The target is a pentapeptide repeat family protein from Microcystis.

Target sequence: MREADLSEAILWGADLSQVDFYRACLRDADLSGANLIEANLEATYLTKAVLNGVNLNSANLQQAVLIDTDFRSTSDQRTDLGKTNFCGADLNYANLSGSLLYRANFADCRLCLVNFRASPERDGFITDLTGASFRGADLSYADLRGAILEDVDLTDADLTWTLF

Starting nanobody (the binder), numbered sequentially along the chain: QVQLVESGGGLVQAGGSLRLSCAASGYTSGIIVMGWFRQAPGKEREGVAAMDLRRGNLLYADSVKGRFTISRDKGKNTVYLQMDSLKPEDTATYYCAADVLGESRRSGRHWGQGTQVTVSS

Structure prediction before any mutation:
């Protein structure tokens, strides 16, 4: 599926483990609840995609464009981004509230206005960033209130107006 | 390709006011935040005020809350910083900044050339 045009595709609940979506276009696609464990999503275009409750554990999202992408957990399924490699991705405006991000790699990401806030009134899920790296990331205006930040690496991150 | 032009800086006595403006031109369709940073000699650049252009949220550094007001012209990519009750500690070069949203090579933070504000005691 490399370089495929899947704009607006409906792929919710799909088993896409280890899929090769290198440079695929998935703008506005609905991948809610999909299994994307160990998928290759390097340099994909996911602007405004819906990834509610997705499992992206150990996936490669290096250099992906994830602007306005919705990663919120559903009431039945936590979004799992554990060990996901976002290095160099653009996540401006993305919503990751309530997701599991153990050891996720956000090095050199653009995370302006990103939402990592714990969701106190939606589903009670607490965003878990334990062990995540934000080395060199732009977290300006990001919202991390209530998130678990144990062992997080913020070396060289831009924390201008970042909320904790 | 995004160009930011500041104006309004100058020399003012403590307690006085200045109004800075910043006009964005060129590739402006992806701008999501516009705001002001400042840098005094020997100090790190710090955020002063910012506006989220999509949602309208306003952000201020604690040191300027109640004294500075960021605003915009509706329908234009021009923002203003009204600076009242100025203190000598506000002396700095003030930079307009714009954060560009999009898949363009132009995405990221863009800076103006800076305008000097000097507040005498």
């Amino acid at each position: 599926m490399r370089e495929a045009d899947l704009s607006e595709a409906i792929l919710w609940g799909a088993d896409l483990s280890q899929v090769d979506f290198y440079r695929a276009c998935l703008r506005d696609a609905d991948l809610s609840g999909a299994n994307l464990i160990e998928a290759n999503l390097e340099a994909t275009y996911l602007t405004k995609a819906v990834l509610n409750g997705v499992n992206l554990n150990s996936a490669n999202l290096q250099q992906a464009v994830l602007i306005d992408t919705d990663f919120r957990s559903t009431s039945d399924q936590r979004t799992d981004l554990g060990k996901t490699n976002f290095c160099g991705a653009d996540l401006n405006y993305a919503n990751l509230s309530g997701s599991l991000l153990y050891r996720a790699n956000f090095a050199d990401c653009r995370l302006c206005l990103v939402n990592f806030r714990a969701s106190p009134e939606r589903d009670g899920f607490i965003t878990d960033l334990t062990g995540a790296s934000f080395r060199g990331a732009d977290l300006s205006y990001a919202d991390l209130r209530g998130a678990i930040l144990e062992d997080v690496d913020l070396t060289d991150a831009d924390l201008t107006w970042t909320l904790f | 390709q995004v160009q930011l032009v500041e104006s309004g800086g100058g020399l003012v006595q403590a307690g006085g006011s200045l109004r800075l403006s910043c006009a964005a031109s060129g590739y402006t369709s992806g701008i999501i935040v516009m705001g002001w940073f400042r840098q005094a000699p020997g100090k790190e650049r710090e955020g002063v005020a910012a506006m989220d252009l999509r949602r309208g949220n306003l952000l201020y550094a604690d040191s300027v809350k109640g004294r500075f007001t960021i605003s915009r012209d509706k329908g234009k990519n021009t923002v203003y910083l009204q600076m009242d009750s100025l203190k000598p500690e506000d002396t700095a070069t003030y930079y307009c900044a714009a954060d560009v949203l999009g898949e363009s090579r132009r995405s990221g933070r863009h800076w103006g050339q800076g305008t000097q504000v000097t507040v005498s005691s």

All structures and binding changes described here are computed predictions, not measurements.

The first variant combines I32L in CDR1 with D99H in CDR3, and its predicted affinity for the target increases. The binder's D99 only packs against target C112, whereas H99 keeps that contact, lies against Y141 and hydrogen bonds to D138. Removing a carboxylate near D138 and supplying a possible donor makes chemical sense. L32 stays on target Y93 but trades L113 for C112. Elsewhere, the binder's R55 gains a salt bridge to target D68, while its E103 loses its links to target R27 and T47. Neither mutation can take the credit alone, and both are carried forward.

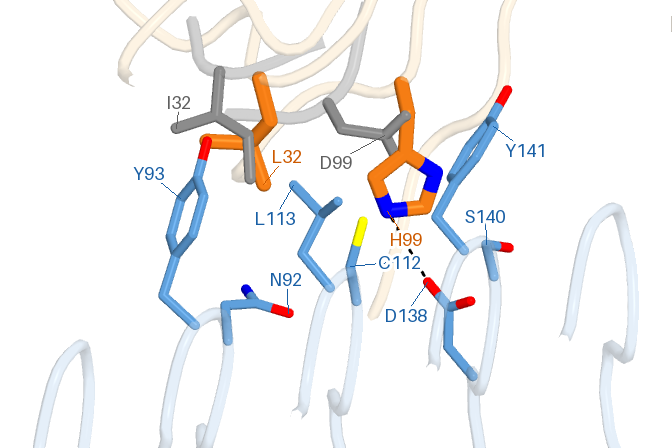
I32L and D99H near target Y93, C112, L113, D138 and Y141, with old side chains in gray, new ones in orange and target residues in blue. Each close-up shows one of several predicted models, with close polar atoms joined by dashes; the text follows the consensus of the predictions, so the two can differ.

Relative to the best design so far, R109W in CDR3 is predicted to bind far worse. The binder's R109 forms a salt bridge with target D158 and hydrogen bonds to S140 and T160. With tryptophan there, the model cannot place the nanobody reliably, so there are no new contacts to read. Losing the charge pair is a plausible cause, and R109 stays.

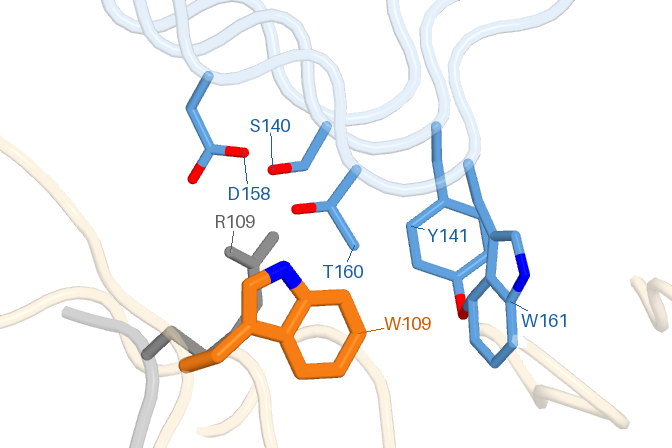
R109W with target S140, D158 and T160.

Applied to this binder, V33S in CDR1 is predicted to be highly detrimental to binding. The valine rests against target L113 and Y141, and the serine variant has no trustworthy docked structure. I would infer that this greasy patch needs a nonpolar partner, since serine covers less of it and brings a hydroxyl that is costly to bury. The valine is kept.

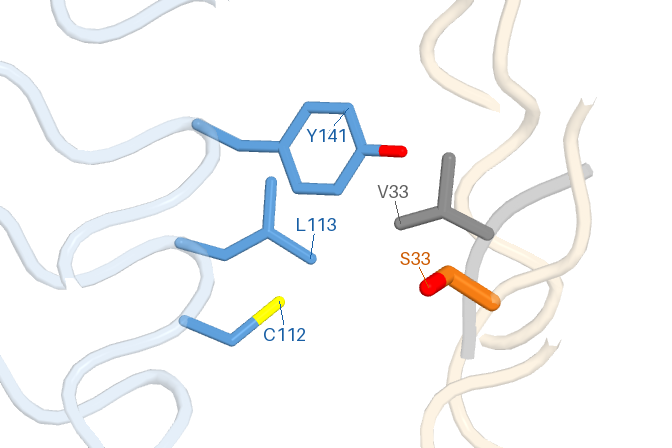
V33S with target L113 and Y141.

When L32K is applied to the neighboring CDR1 position, binding to the target is expected to weaken. The leucine touches both Y93 and C112 of the target, but the lysine retains only Y93. The binder's D52 also stops packing against that tyrosine, although its L101 picks up C112. A branched hydrocarbon seems to suit this spot better than a flexible chain with a charged tip, and L32 remains.

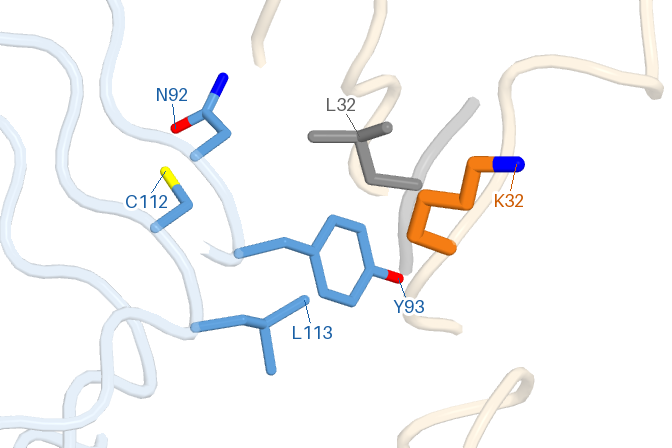
L32K with target Y93 and C112.

Predicted binding by the G108R variant, in CDR3, surpasses that of the best design so far. The glycine has no consistent contact with the target, while the arginine reaches target D138, packing against it and forming a salt bridge. It also comes close to the like charge of target R110, a price that the new contact apparently outweighs. In CDR2, the binder's A50 settles against target W161. R108 is carried forward.

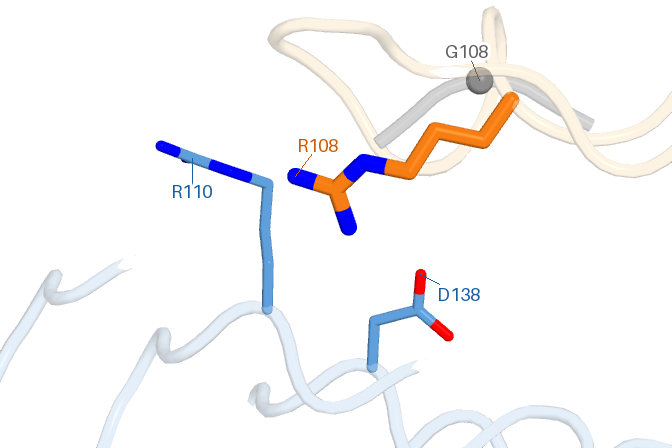
G108R with target R110 and D138.

With R108 now beside it, R109W is tried again, and the variant's predicted affinity decreases sharply. Here the binder's R109 pairs with target D158 and both packs against and hydrogen bonds to T160. The tryptophan variant again yields no dependable model of the complex. An extra arginine next door does not seem to cover for this one, so R109 is retained.

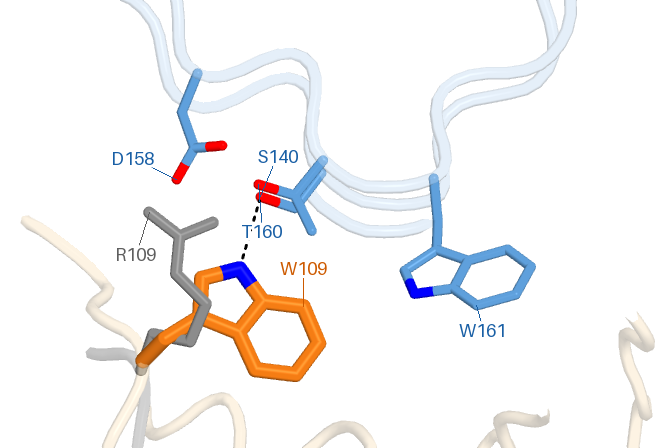
R109W in the R108 background, with target D158 and T160.

Relative to the best design so far, L101S in CDR3 is predicted to bind better. In this comparison the leucine only grazes target N92, and the serine does no more, so the contacts do not explain the gain. A small polar residue may simply be more comfortable than a poorly buried leucine beside a polar surface, but that is conjecture. S101 joins the design.

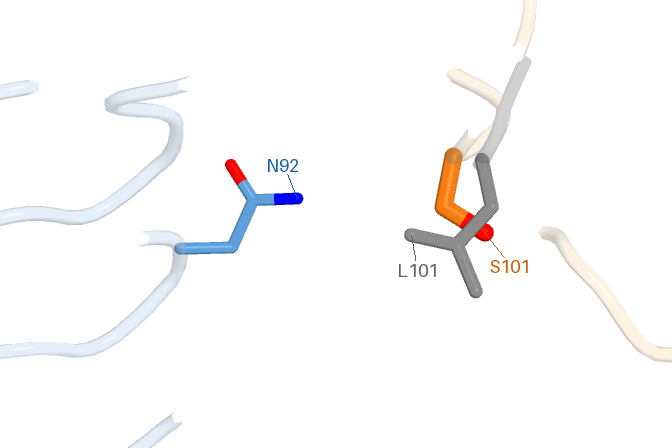
L101S with target N92.

Applied together, R54K in CDR2 and G102S and R105K in CDR3 are predicted to be beneficial for binding. K54 does what the arginine did, pairing with target D68 and packing on Y93. S102, like the glycine, only brushes target R110. The clearest change is at binder position 105, where arginine lies against target D158 and hydrogen bonds to the backbone of D156 and A157, while lysine instead packs against G136 and bonds to its backbone. The binder's H99 also gains contact with target S140, and its R108 loses the salt bridge to D138. This variant cannot tell us which mutation matters, and all three are kept.

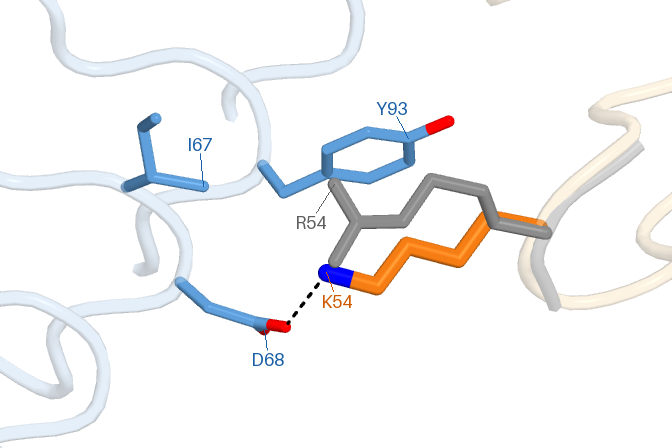
R54K with target D68 and Y93.

When H99K and R108N are applied in CDR3, binding is expected to weaken. On paper K99 looks attractive, with salt bridges to target D138 and D158 and a hydrogen bond to S140. It keeps C112, but gives up the histidine's packing against S140 and Y141. N108 hydrogen bonds to target D138 where the arginine packed against it, and the binder's S101 loses a hydrogen bond that it has by now formed with target N92. Perhaps the fit of a flat ring is worth more here than added charge pairs, though either mutation could be responsible. H99 and R108 both stay.

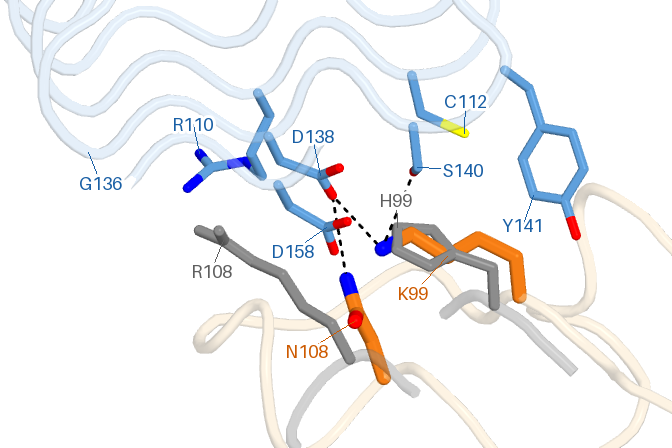
H99K and R108N with target C112, D138, S140, Y141 and D158.

Predicted binding by the K54R variant, which restores the original CDR2 residue, resembles that of the best design so far. Both side chains form a salt bridge with target D68 and lie against Y93, so a positive charge on a long stem appears to serve in either form. This also suggests that the earlier gain from three mutations owes more to G102S, R105K or both than to R54K. The design keeps K54.

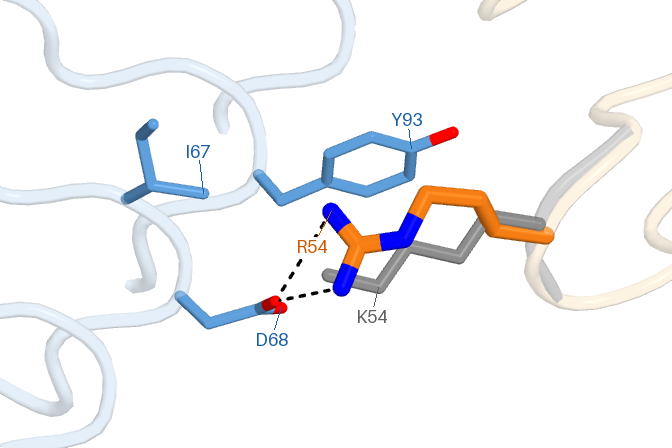
K54R with target D68 and Y93.

With E103P in CDR3, the variant's predicted affinity is about maintained. The glutamate makes only glancing contact with target R110, as does the proline, and the binder's R108 regains its salt bridge to target D138 without a clear benefit. Since the position tolerates both loss of charge and a constrained backbone, it probably contributes little at this stage. E103 is left in place.

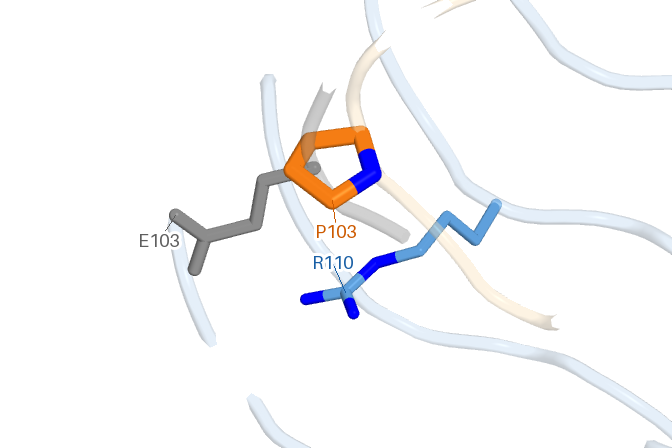
E103P with target R110.

Relative to the best design so far, the variant with D52L in CDR2 and K105S in CDR3 is predicted to bind far worse. The binder's D52 hydrogen bonds to target Y93 and packs against Y93 and L113, while its K105 holds the backbone of target G136. No convincing complex emerges once both are replaced. Leucine cannot make the aspartate's hydrogen bond, and serine lacks the lysine's reach, so either loss or both could account for the result. Neither mutation is adopted.

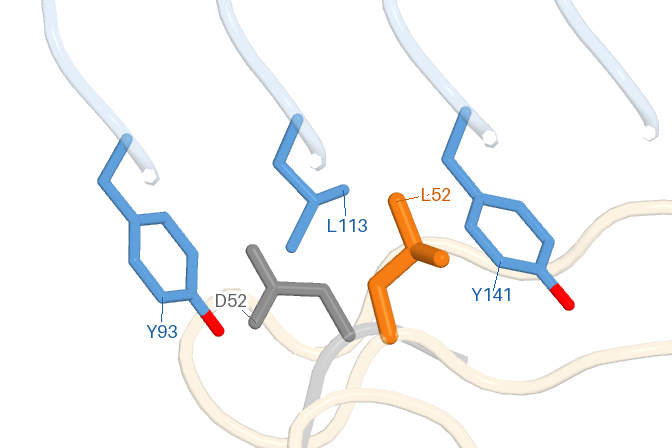
D52L with target Y93 and L113.

Applied to the present binder, R109W is predicted to be detrimental to binding, though less severely than in the earlier backgrounds. This time there is a structure to inspect. The tryptophan packs against target Y141 and T160 and hydrogen bonds to D158, and the binder's A50 and L59 also gain contact with Y141. Gone are the arginine's salt bridge to D158 and its hydrogen bond to T160. The ring can therefore be accommodated, but its packing does not seem to repay the lost polar interactions. R109 stays.

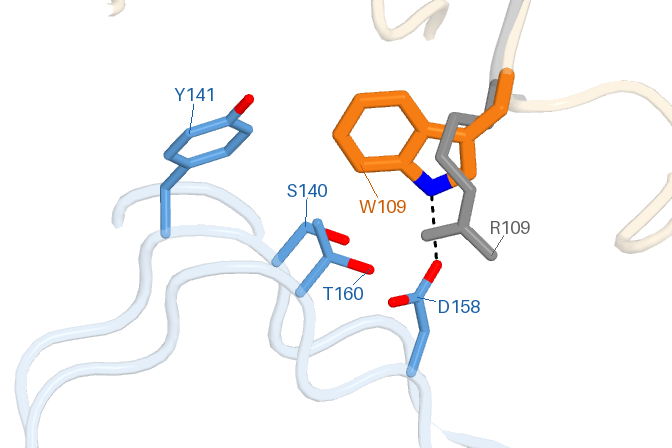
R109W with target Y141, D158 and T160.

When S101N is applied in CDR3, binding is expected to strengthen. The serine hydrogen bonds only to target N92, whereas the asparagine bonds to D90, N92 and R110. Its amide reaches farther and can both donate and accept, which plausibly suits a pocket lined by an acid, an amide and a base. The binder's L32 also gains a backbone hydrogen bond to target Y93, and its R108 now packs against target R110. N101 is carried forward.

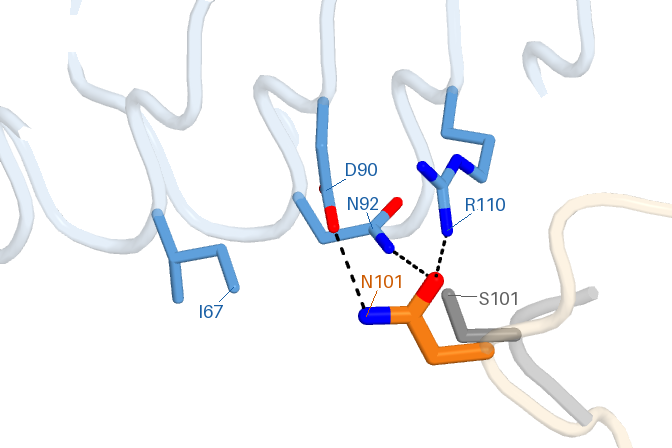
S101N with target D90, N92 and R110.

Predicted binding by the L59A variant, in CDR2, trails that of the best design so far. Alanine still touches target W161, as the leucine does, but the binder's nearby A50 loses its contact with that ring. The likely explanation is that leucine's bulk covers more of the tryptophan and supports the packing around it. L59 is retained.

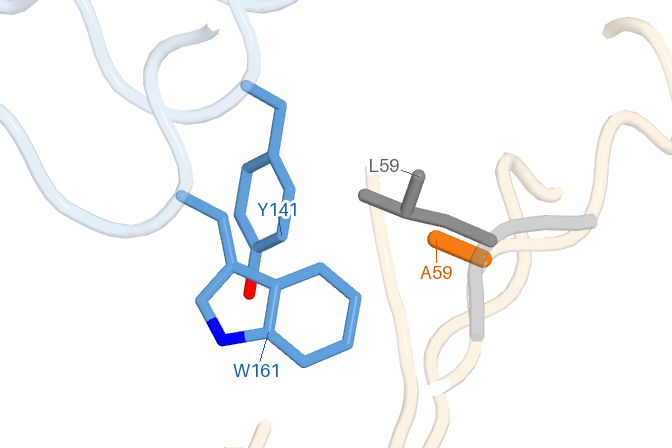
L59A with target W161.

With D52V in CDR2, the variant's predicted affinity falls steeply. Valine keeps the contact with target L113 but loses both the packing and the hydrogen bond that aspartate makes with Y93. The binder's L32 loses its backbone hydrogen bond to the same tyrosine. D52 thus appears to help organize the contacts around Y93, and its loss may have been enough to explain the earlier result with D52L and K105S. The aspartate stays.

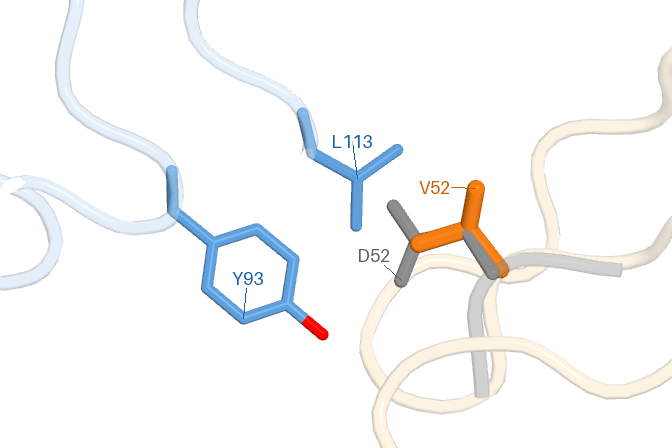
D52V with target Y93 and L113.

The best design overall is the one obtained with S101N, which differs from the start by I32L, R54K, D99H, L101N, G102S, R105K and G108R. It is predicted to bind far better than the starting nanobody, and its interface is modelled with confidence.

Final sequence: QVQLVESGGGLVQAGGSLRLSCAASGYTSGILVMGWFRQAPGKEREGVAAMDLKRGNLLYADSVKGRFTISRDKGKNTVYLQMDSLKPEDTATYYCAAHVNSESKRSRRHWGQGTQVTVSS

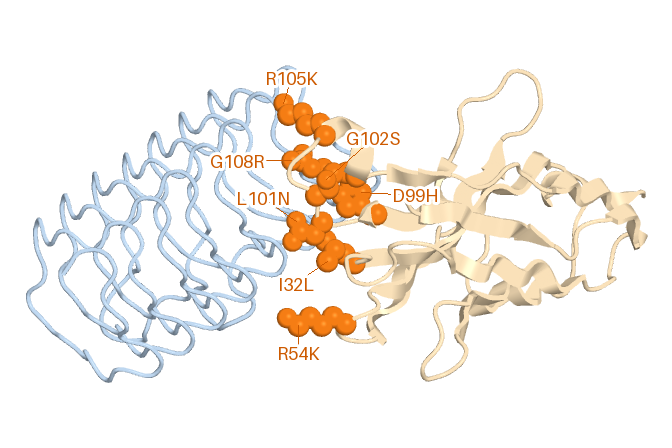
The final complex, with the target in pale blue, the binder in pale orange and side chains that differ from the start as orange spheres.

The predictions favor a binder that covers the target's nonpolar loop residues and meets the surrounding acids with suitable polar partners. For packing, they favor L32 by target C112, V33 on L113 and Y141, and L59 on W161, where the binder's F37 and A50 also sit. Target Y93 is best served by the hydrogen bonding of binder D52, with lysine or arginine at position 54 pairing with target D68 alongside R55. In CDR3, the favored residues are H99 against target D138 and Y141, N101 among D90, N92 and R110, R108 by D138, and R109 paired with D158. The binder's K105 reaches target D108 and G136, though its contribution is never isolated, and position 103 looks permissive. The predictions argue against lysine at binder position 32, serine at 33, a nonpolar replacement at 52, trimming 59 to alanine, and trading the charge at 109 for aromatic bulk.